An antibody approaching this site on an acyltransferase from Chloroflexota faced a mixed chemical problem. Charged side chains lay among hydrophobic ones on a surface of strands and loops, so covering the greasy parts also meant taking water from groups that would need new hydrogen-bond partners. Every structure and binding outcome here was computed, and none came from an experiment.

The target sequence was: MARTPVYMPKFGMTMTEALIVEWHFKPGDQISAGDVLVTIETEKVNEDLEASVSGTLVELLYPADEEVPVGEIIAYIDAA

The starting antibody Fv was: VH: QVQLQESGPGLVKPSETLSLTCTVSGFSVSDFLWHWVRQAPGKGLEWLGVILGPDVTIYNTPFTSRLTISVDTSKNQFSLKLSSVTAADTAVYYCARQGKGAIAHWGQGTLVTVSS VL: EIVLTQSPDFQSVTPKEKVTITCRASQSVDSLLHWYQQKPDQSPKLLIKHASSLESGIPSRFSGSGSGTDFTLTINSLEAEDAATYYCQQSYLWPYTFGQGTKLEIK

Residues were numbered sequentially along each chain, and the antibody's are always labelled heavy or light. In the starting model, light CDR3 lay against the target's first residues, including Arg3, while heavy CDR3 hydrogen-bonded to target Glu59. Each mutant was made from the template, meaning the best design up to that point.

The first mutation was light S91T, at a CDR3 serine whose backbone hydrogen-bonded to target Arg3. Predicted affinity improved, and this mutant became the template. Threonine kept the backbone bond, and heavy Lys100 gained packing against target Leu61. The slightly larger side chain may have adjusted how the loops sat together.

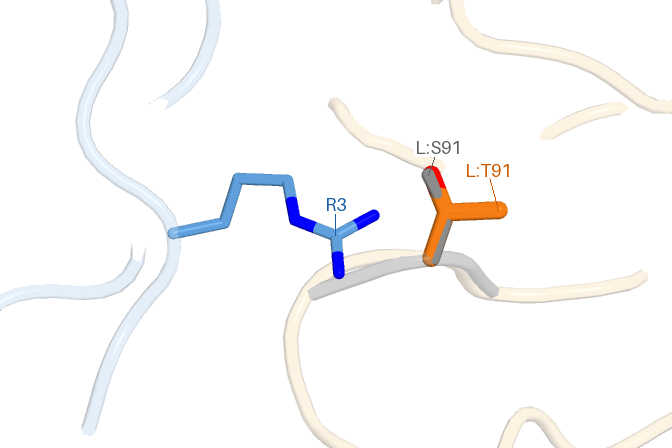
Light S91T is shown beside target Arg3, with the old side chain gray, the new one orange and target residues blue. In every panel, a dashed line is a polar contact in that particular model; some don't hold up in repeat predictions, and the text doesn't count them.

Light Y92D replaced the neighbouring tyrosine, which rested on target Ala2 and shared a backbone-to-backbone hydrogen bond with Arg3. Computed affinity went sharply down. The mutant could not be placed reliably, but a short, charged side chain was plausibly a poor substitute for the ring's packing.

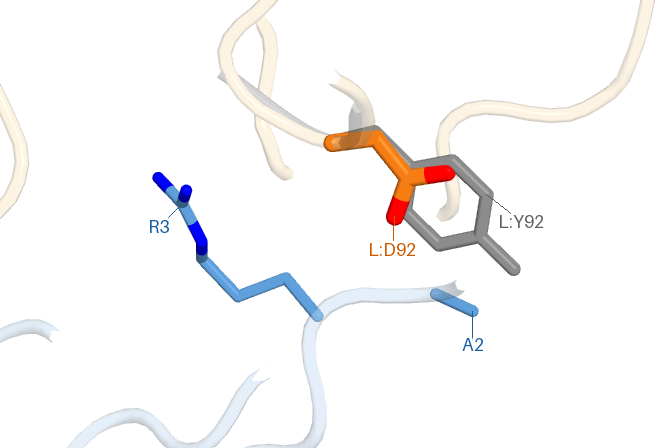
Light Y92D is shown with target Ala2 and Arg3.

Light L93F changed a CDR3 leucine lying against target Met1 and Ala2. This mutant was predicted to bind far more weakly than the template. Phenylalanine touched the same residues, so the contacts did not explain the loss.

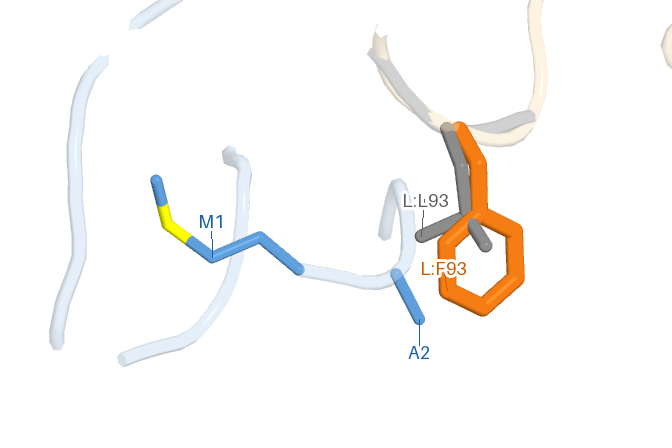
Light L93F is shown with target Met1 and Ala2.

Heavy Q98Y altered a CDR3 glutamine that both hydrogen-bonded to target Glu59 and packed against it. The prediction was a large setback, with no dependable structure for the complex. A rigid ring probably could not present a donor where the amide had.

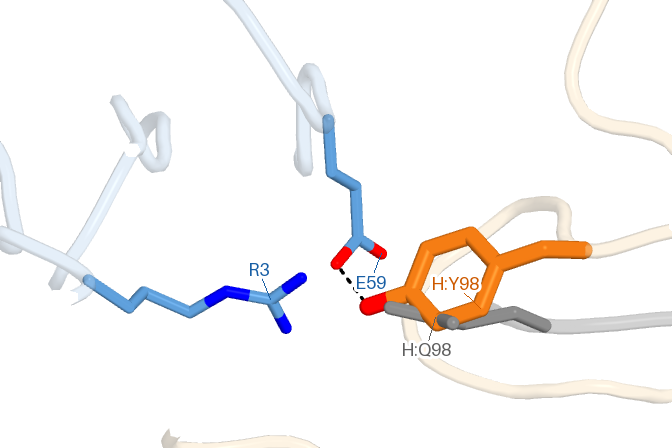
Heavy Q98Y is shown with target Arg3 and Glu59.

Heavy G101K added a side chain to a CDR3 glycine whose backbone bonded to target Glu59. With lysine in place, the antibody was expected to bind much more loosely, and its position was uncertain. Although lysine complemented the glutamate's charge, there may have been no room for it.

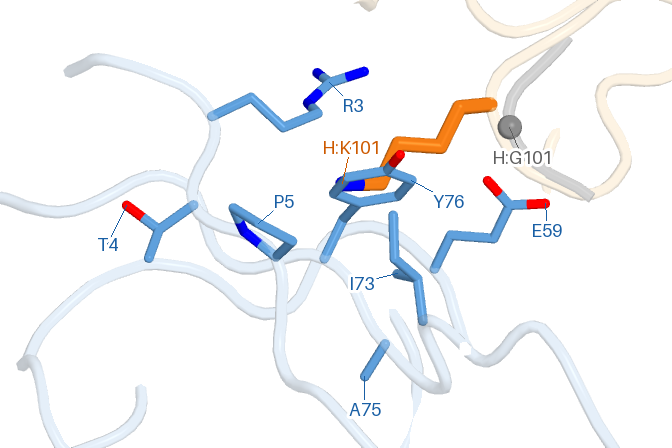
Heavy G101K is laid onto the template's pose, among target residues including Arg3, Glu59, Ile73 and Tyr76.

In light CDR1, L32Y replaced a leucine packed against target Arg3 and Tyr76. Predicted affinity declined steeply, and no convincing arrangement emerged. Tyrosine can stack with such side chains, but here it may have been too large.

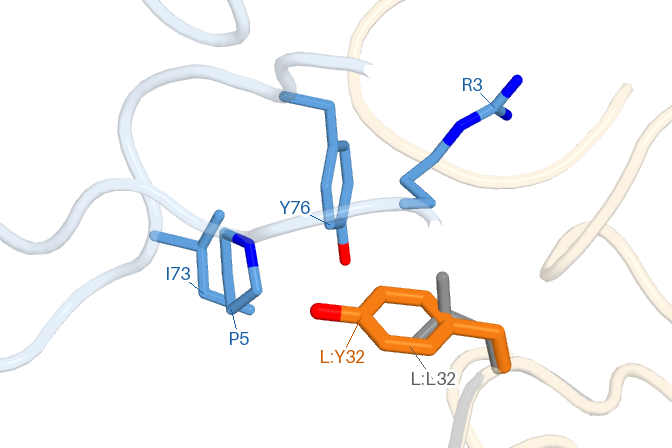
Light L32Y is laid onto the template's pose near target Arg3, Pro5, Ile73 and Tyr76.

Light L32P exchanged that same leucine, with its contacts to target Arg3 and Tyr76, for proline. Computed affinity dropped a long way, and the binding geometry was unresolved. Proline has less reach and constrains the backbone, so the two substitutions together suggested a need for leucine's particular shape.

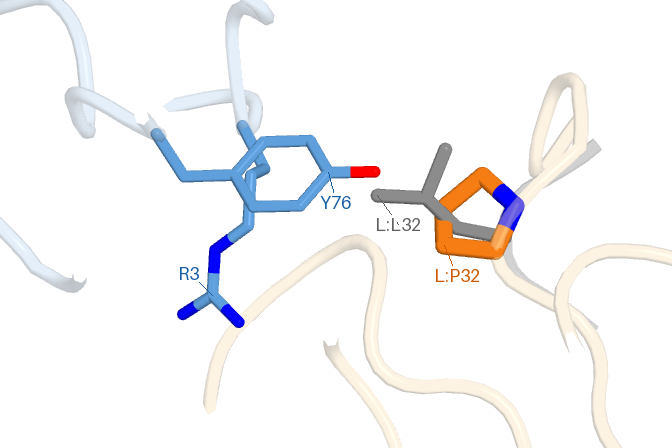
Light L32P is overlaid on the template's pose beside target Arg3 and Tyr76.

Heavy L52W enlarged a CDR2 leucine that lay against target Gly28. The mutant was modelled as binding far more weakly, without a trustworthy placement. Packing against glycine means approaching the target's backbone closely, which probably left little space for an indole.

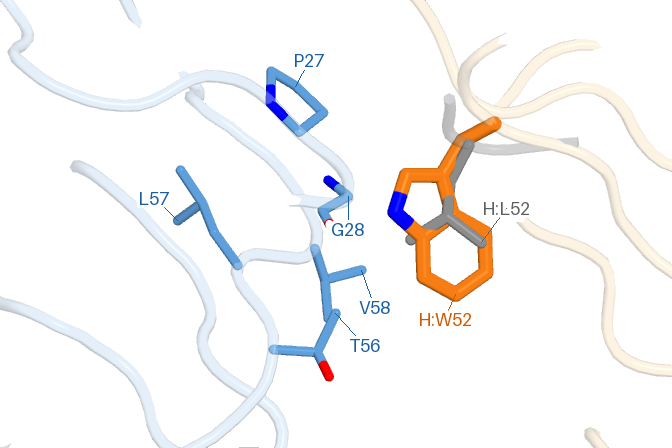
Heavy L52W is shown with target Pro27, Gly28, Thr56, Leu57 and Val58.

Heavy K100I changed a CDR3 lysine that packed against target Leu61 and Tyr62 while its backbone bonded to Glu59. This was a major predicted setback, and the new contacts could not be assigned. Isoleucine, branched near the backbone, may have lacked the reach and flexibility of lysine's methylene chain.

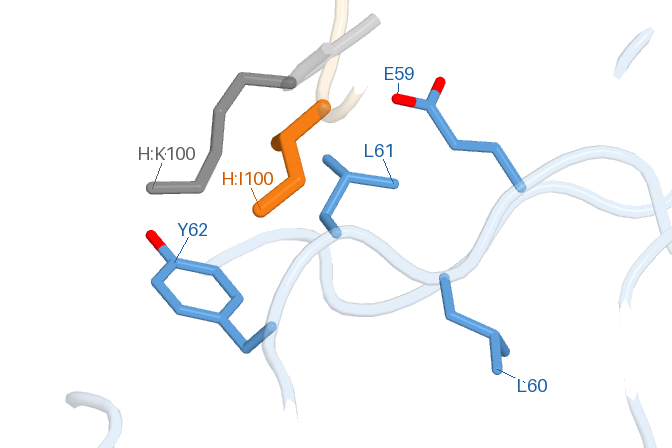
Heavy K100I is laid onto the template's pose along target Glu59, Leu60, Leu61 and Tyr62.

Light T91N revisited the threonine whose backbone bonded to target Arg3. With asparagine there, the antibody was predicted to bind about as before, and the template kept threonine. The backbone bond survived, heavy Gly101 gained a backbone bond to target Tyr76, and light His50 reached target Ile73. Meanwhile, heavy Leu33, Val56 and Gln98 lost their packing against target Val58, Gly28 and Glu59, respectively. The gains and losses apparently cancelled.

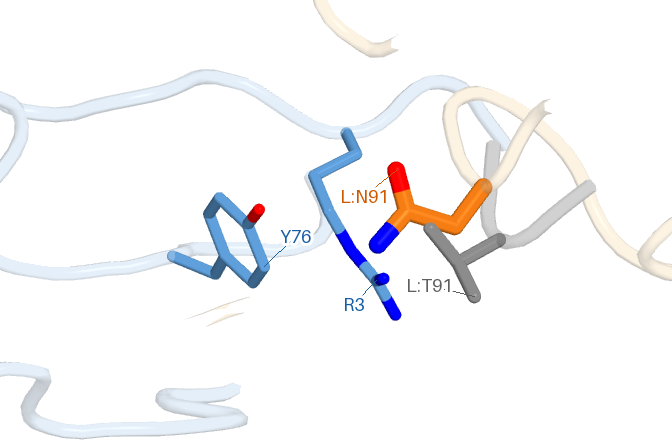
Light T91N is shown with target Arg3 and Tyr76.

In heavy CDR1, L33F replaced a leucine seated on target Val58 and Glu59. Computed affinity fell far below the template's, and the model settled on no reliable complex. Phenylalanine preserved the hydrophobic character, so size or shape was the likelier difficulty.

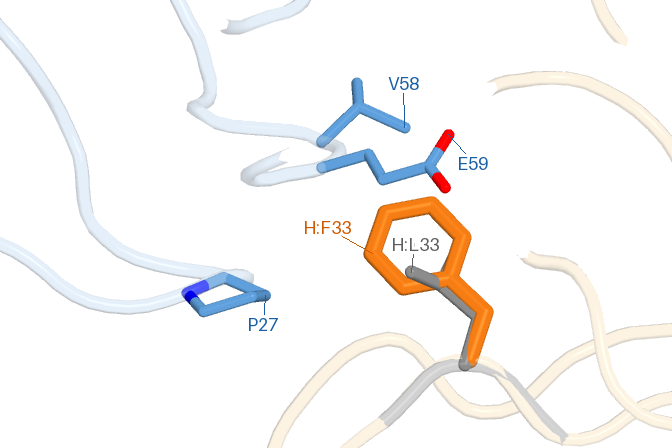
Heavy L33F is overlaid on the template's pose near target Pro27, Val58 and Glu59.

Heavy K100W returned to the lysine that contacted target Glu59, Leu61 and Tyr62. Predicted affinity went far down, leaving the orientation in doubt. As with isoleucine, greater hydrophobicity seemed unable to replace a slender, flexible chain.

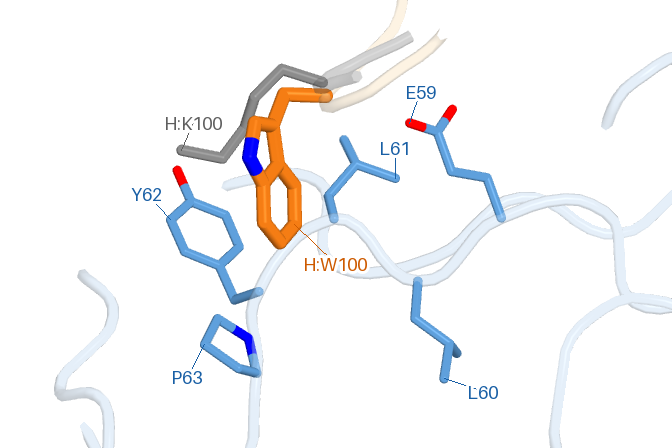
Heavy K100W is laid onto the template's pose along target Glu59 through Pro63.

Light L93K put lysine in place of the leucine touching target Met1 and Ala2. This mutant was predicted to bind more strongly and became the template, now carrying light S91T + L93K. Lysine packed against the same residues as leucine and phenylalanine had, so the contacts did not account for the ranking. Perhaps a flexible chain with a water-friendly tip suited the target's amino terminus better than a rigid ring did.

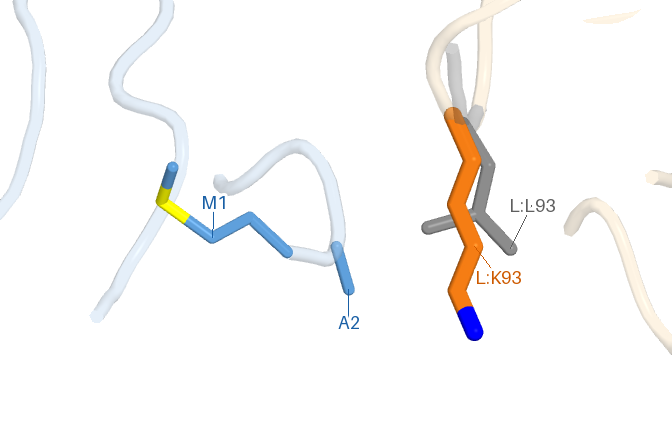
Light L93K is shown with target Met1 and Ala2.

Heavy L33D placed an acid where leucine had covered target Val58 and Glu59. The computed result was a severe setback, with no credible binding mode. Aspartate probably gave up hydrophobic packing while bringing negative charge close to the glutamate.

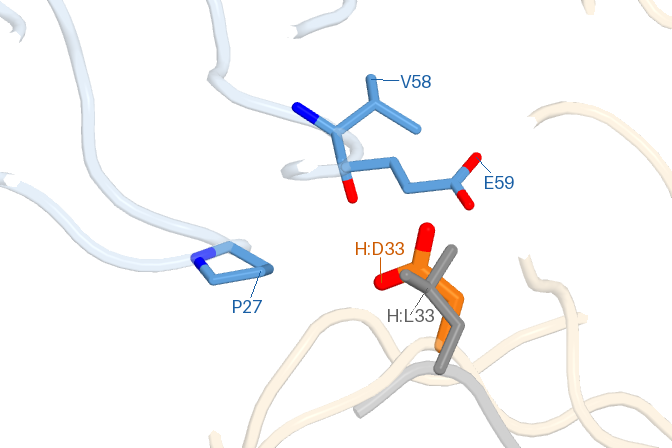
Heavy L33D is shown with target Pro27, Val58 and Glu59.

Heavy L33N substituted a neutral amide for the same leucine over target Val58 and Glu59. So altered, the antibody was expected to hold the target much more loosely. Asparagine traded the packing for a hydrogen bond to the backbone of target Val58. Heavy Lys100 also gained a bond to the backbone of target Leu61 but lost contact with Tyr62. Taken with phenylalanine and aspartate, this suggested that the position needed a well-fitted aliphatic group, for which new hydrogen bonds did not compensate.

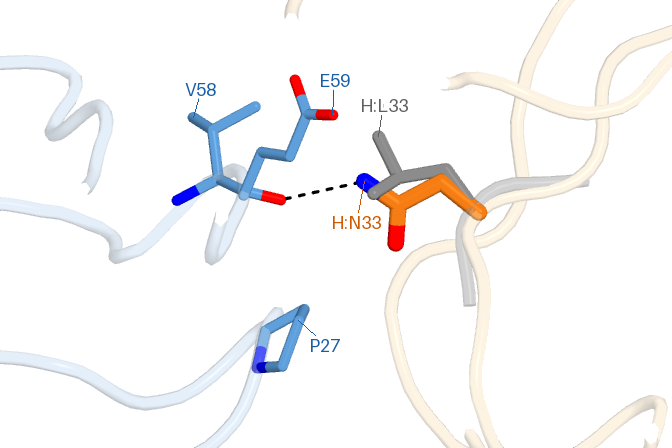
Heavy L33N is shown with target Pro27, Val58 and Glu59.

Light Y92R replaced the tyrosine that packed against target Ala2 and bonded to the backbone of Arg3. Predicted affinity declined greatly. Arginine retained the backbone bond but lost the packing, and light Lys93 lost contact with target Met1. Since both charges had fared badly here, the ring itself probably helped seat the loop.

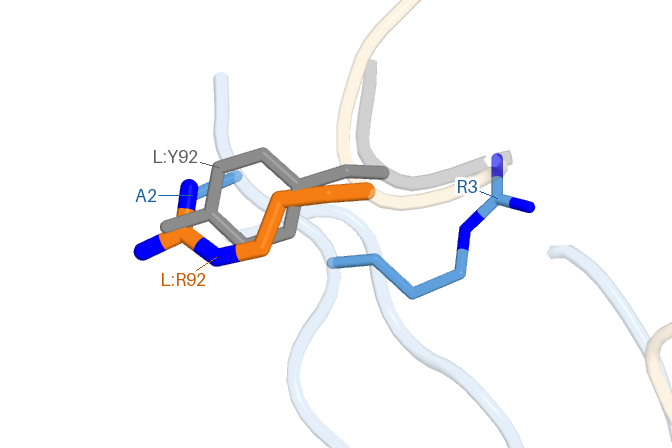
Light Y92R is shown with target Ala2 and Arg3.

Heavy G99N changed a CDR3 glycine that only grazed target Glu59. The prediction was a setback. Asparagine made equally marginal contact, leaving the loss unexplained, although the loop may have depended on glycine's backbone freedom.

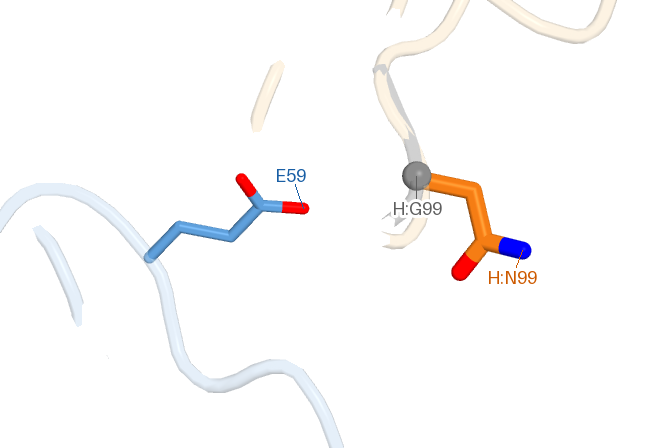
Heavy G99N is shown with target Glu59.

Heavy G53N made the same exchange in CDR2, at a glycine that just brushed target Pro27. With this mutation, the antibody was predicted to bind more tightly, and it was carried forward. Asparagine packed against target Lys26 and hydrogen-bonded to the backbone of Pro27, while heavy Leu33 and Leu52 both gained packing against that proline. The new side chain seemingly anchored a target loop that had been only lightly engaged.

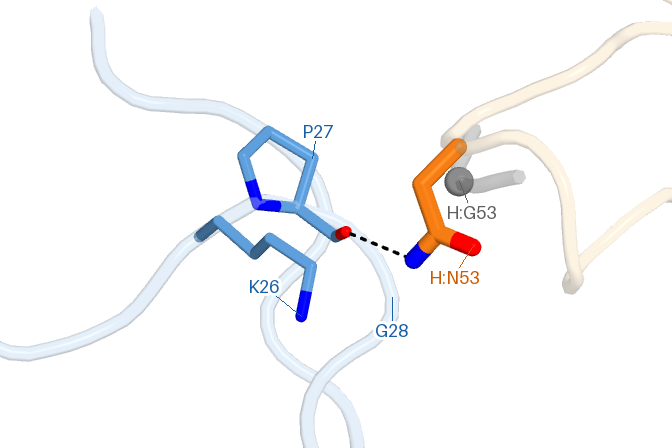
Heavy G53N is shown with target Lys26, Pro27 and Gly28.

The best design overall therefore combined light S91T + L93K with heavy G53N. Its predicted binding was far better than that of the starting antibody, and its interface was modelled with confidence.

Its sequence was: VH: QVQLQESGPGLVKPSETLSLTCTVSGFSVSDFLWHWVRQAPGKGLEWLGVILNPDVTIYNTPFTSRLTISVDTSKNQFSLKLSSVTAADTAVYYCARQGKGAIAHWGQGTLVTVSS VL: EIVLTQSPDFQSVTPKEKVTITCRASQSVDSLLHWYQQKPDQSPKLLIKHASSLESGIPSRFSGSGSGTDFTLTINSLEAEDAATYYCQQTYKWPYTFGQGTKLEIK

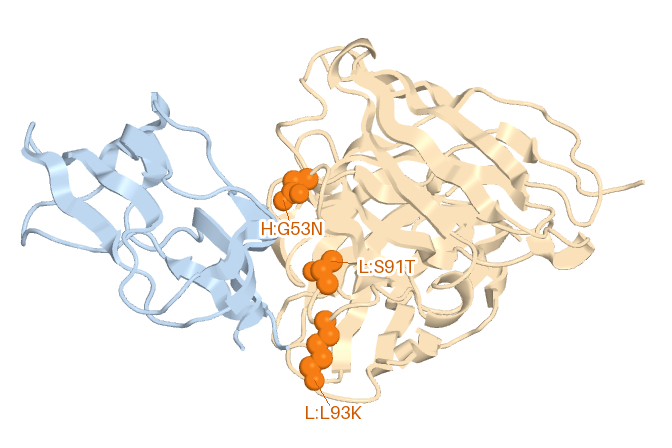
The whole final complex is shown with the target pale blue, the antibody pale orange and the side chains that differ from the start as orange spheres.

What, then, did this target want from a binder? The predictions favored hydrogen-bond partners around its charged strand residues. Target Glu59 was met by the amide of heavy Gln98 and the backbones of heavy Lys100 and Gly101. Target Arg3 was held by light Tyr96 and the backbones of light Thr91 and Tyr92, with asparagine serving about as well as that threonine. Light Trp94 and His50 bonded to target Asp78 and Tyr76, respectively, although neither they nor light Tyr96 were varied.

Around those bonds, the predictions favored leucines at heavy 33, heavy 52 and light 32, a tyrosine ring at light 92, and flexible lysines at heavy 100 and light 93. They preferred glycine at heavy 99 and 101, but at heavy 53 a small amide that could reach the target's backbone. They argued against introducing aromatic bulk at the contacts tested, putting proline at light 32 or a branched chain at heavy 100, and exchanging the packing of heavy 33 or light 92 for polarity or charge.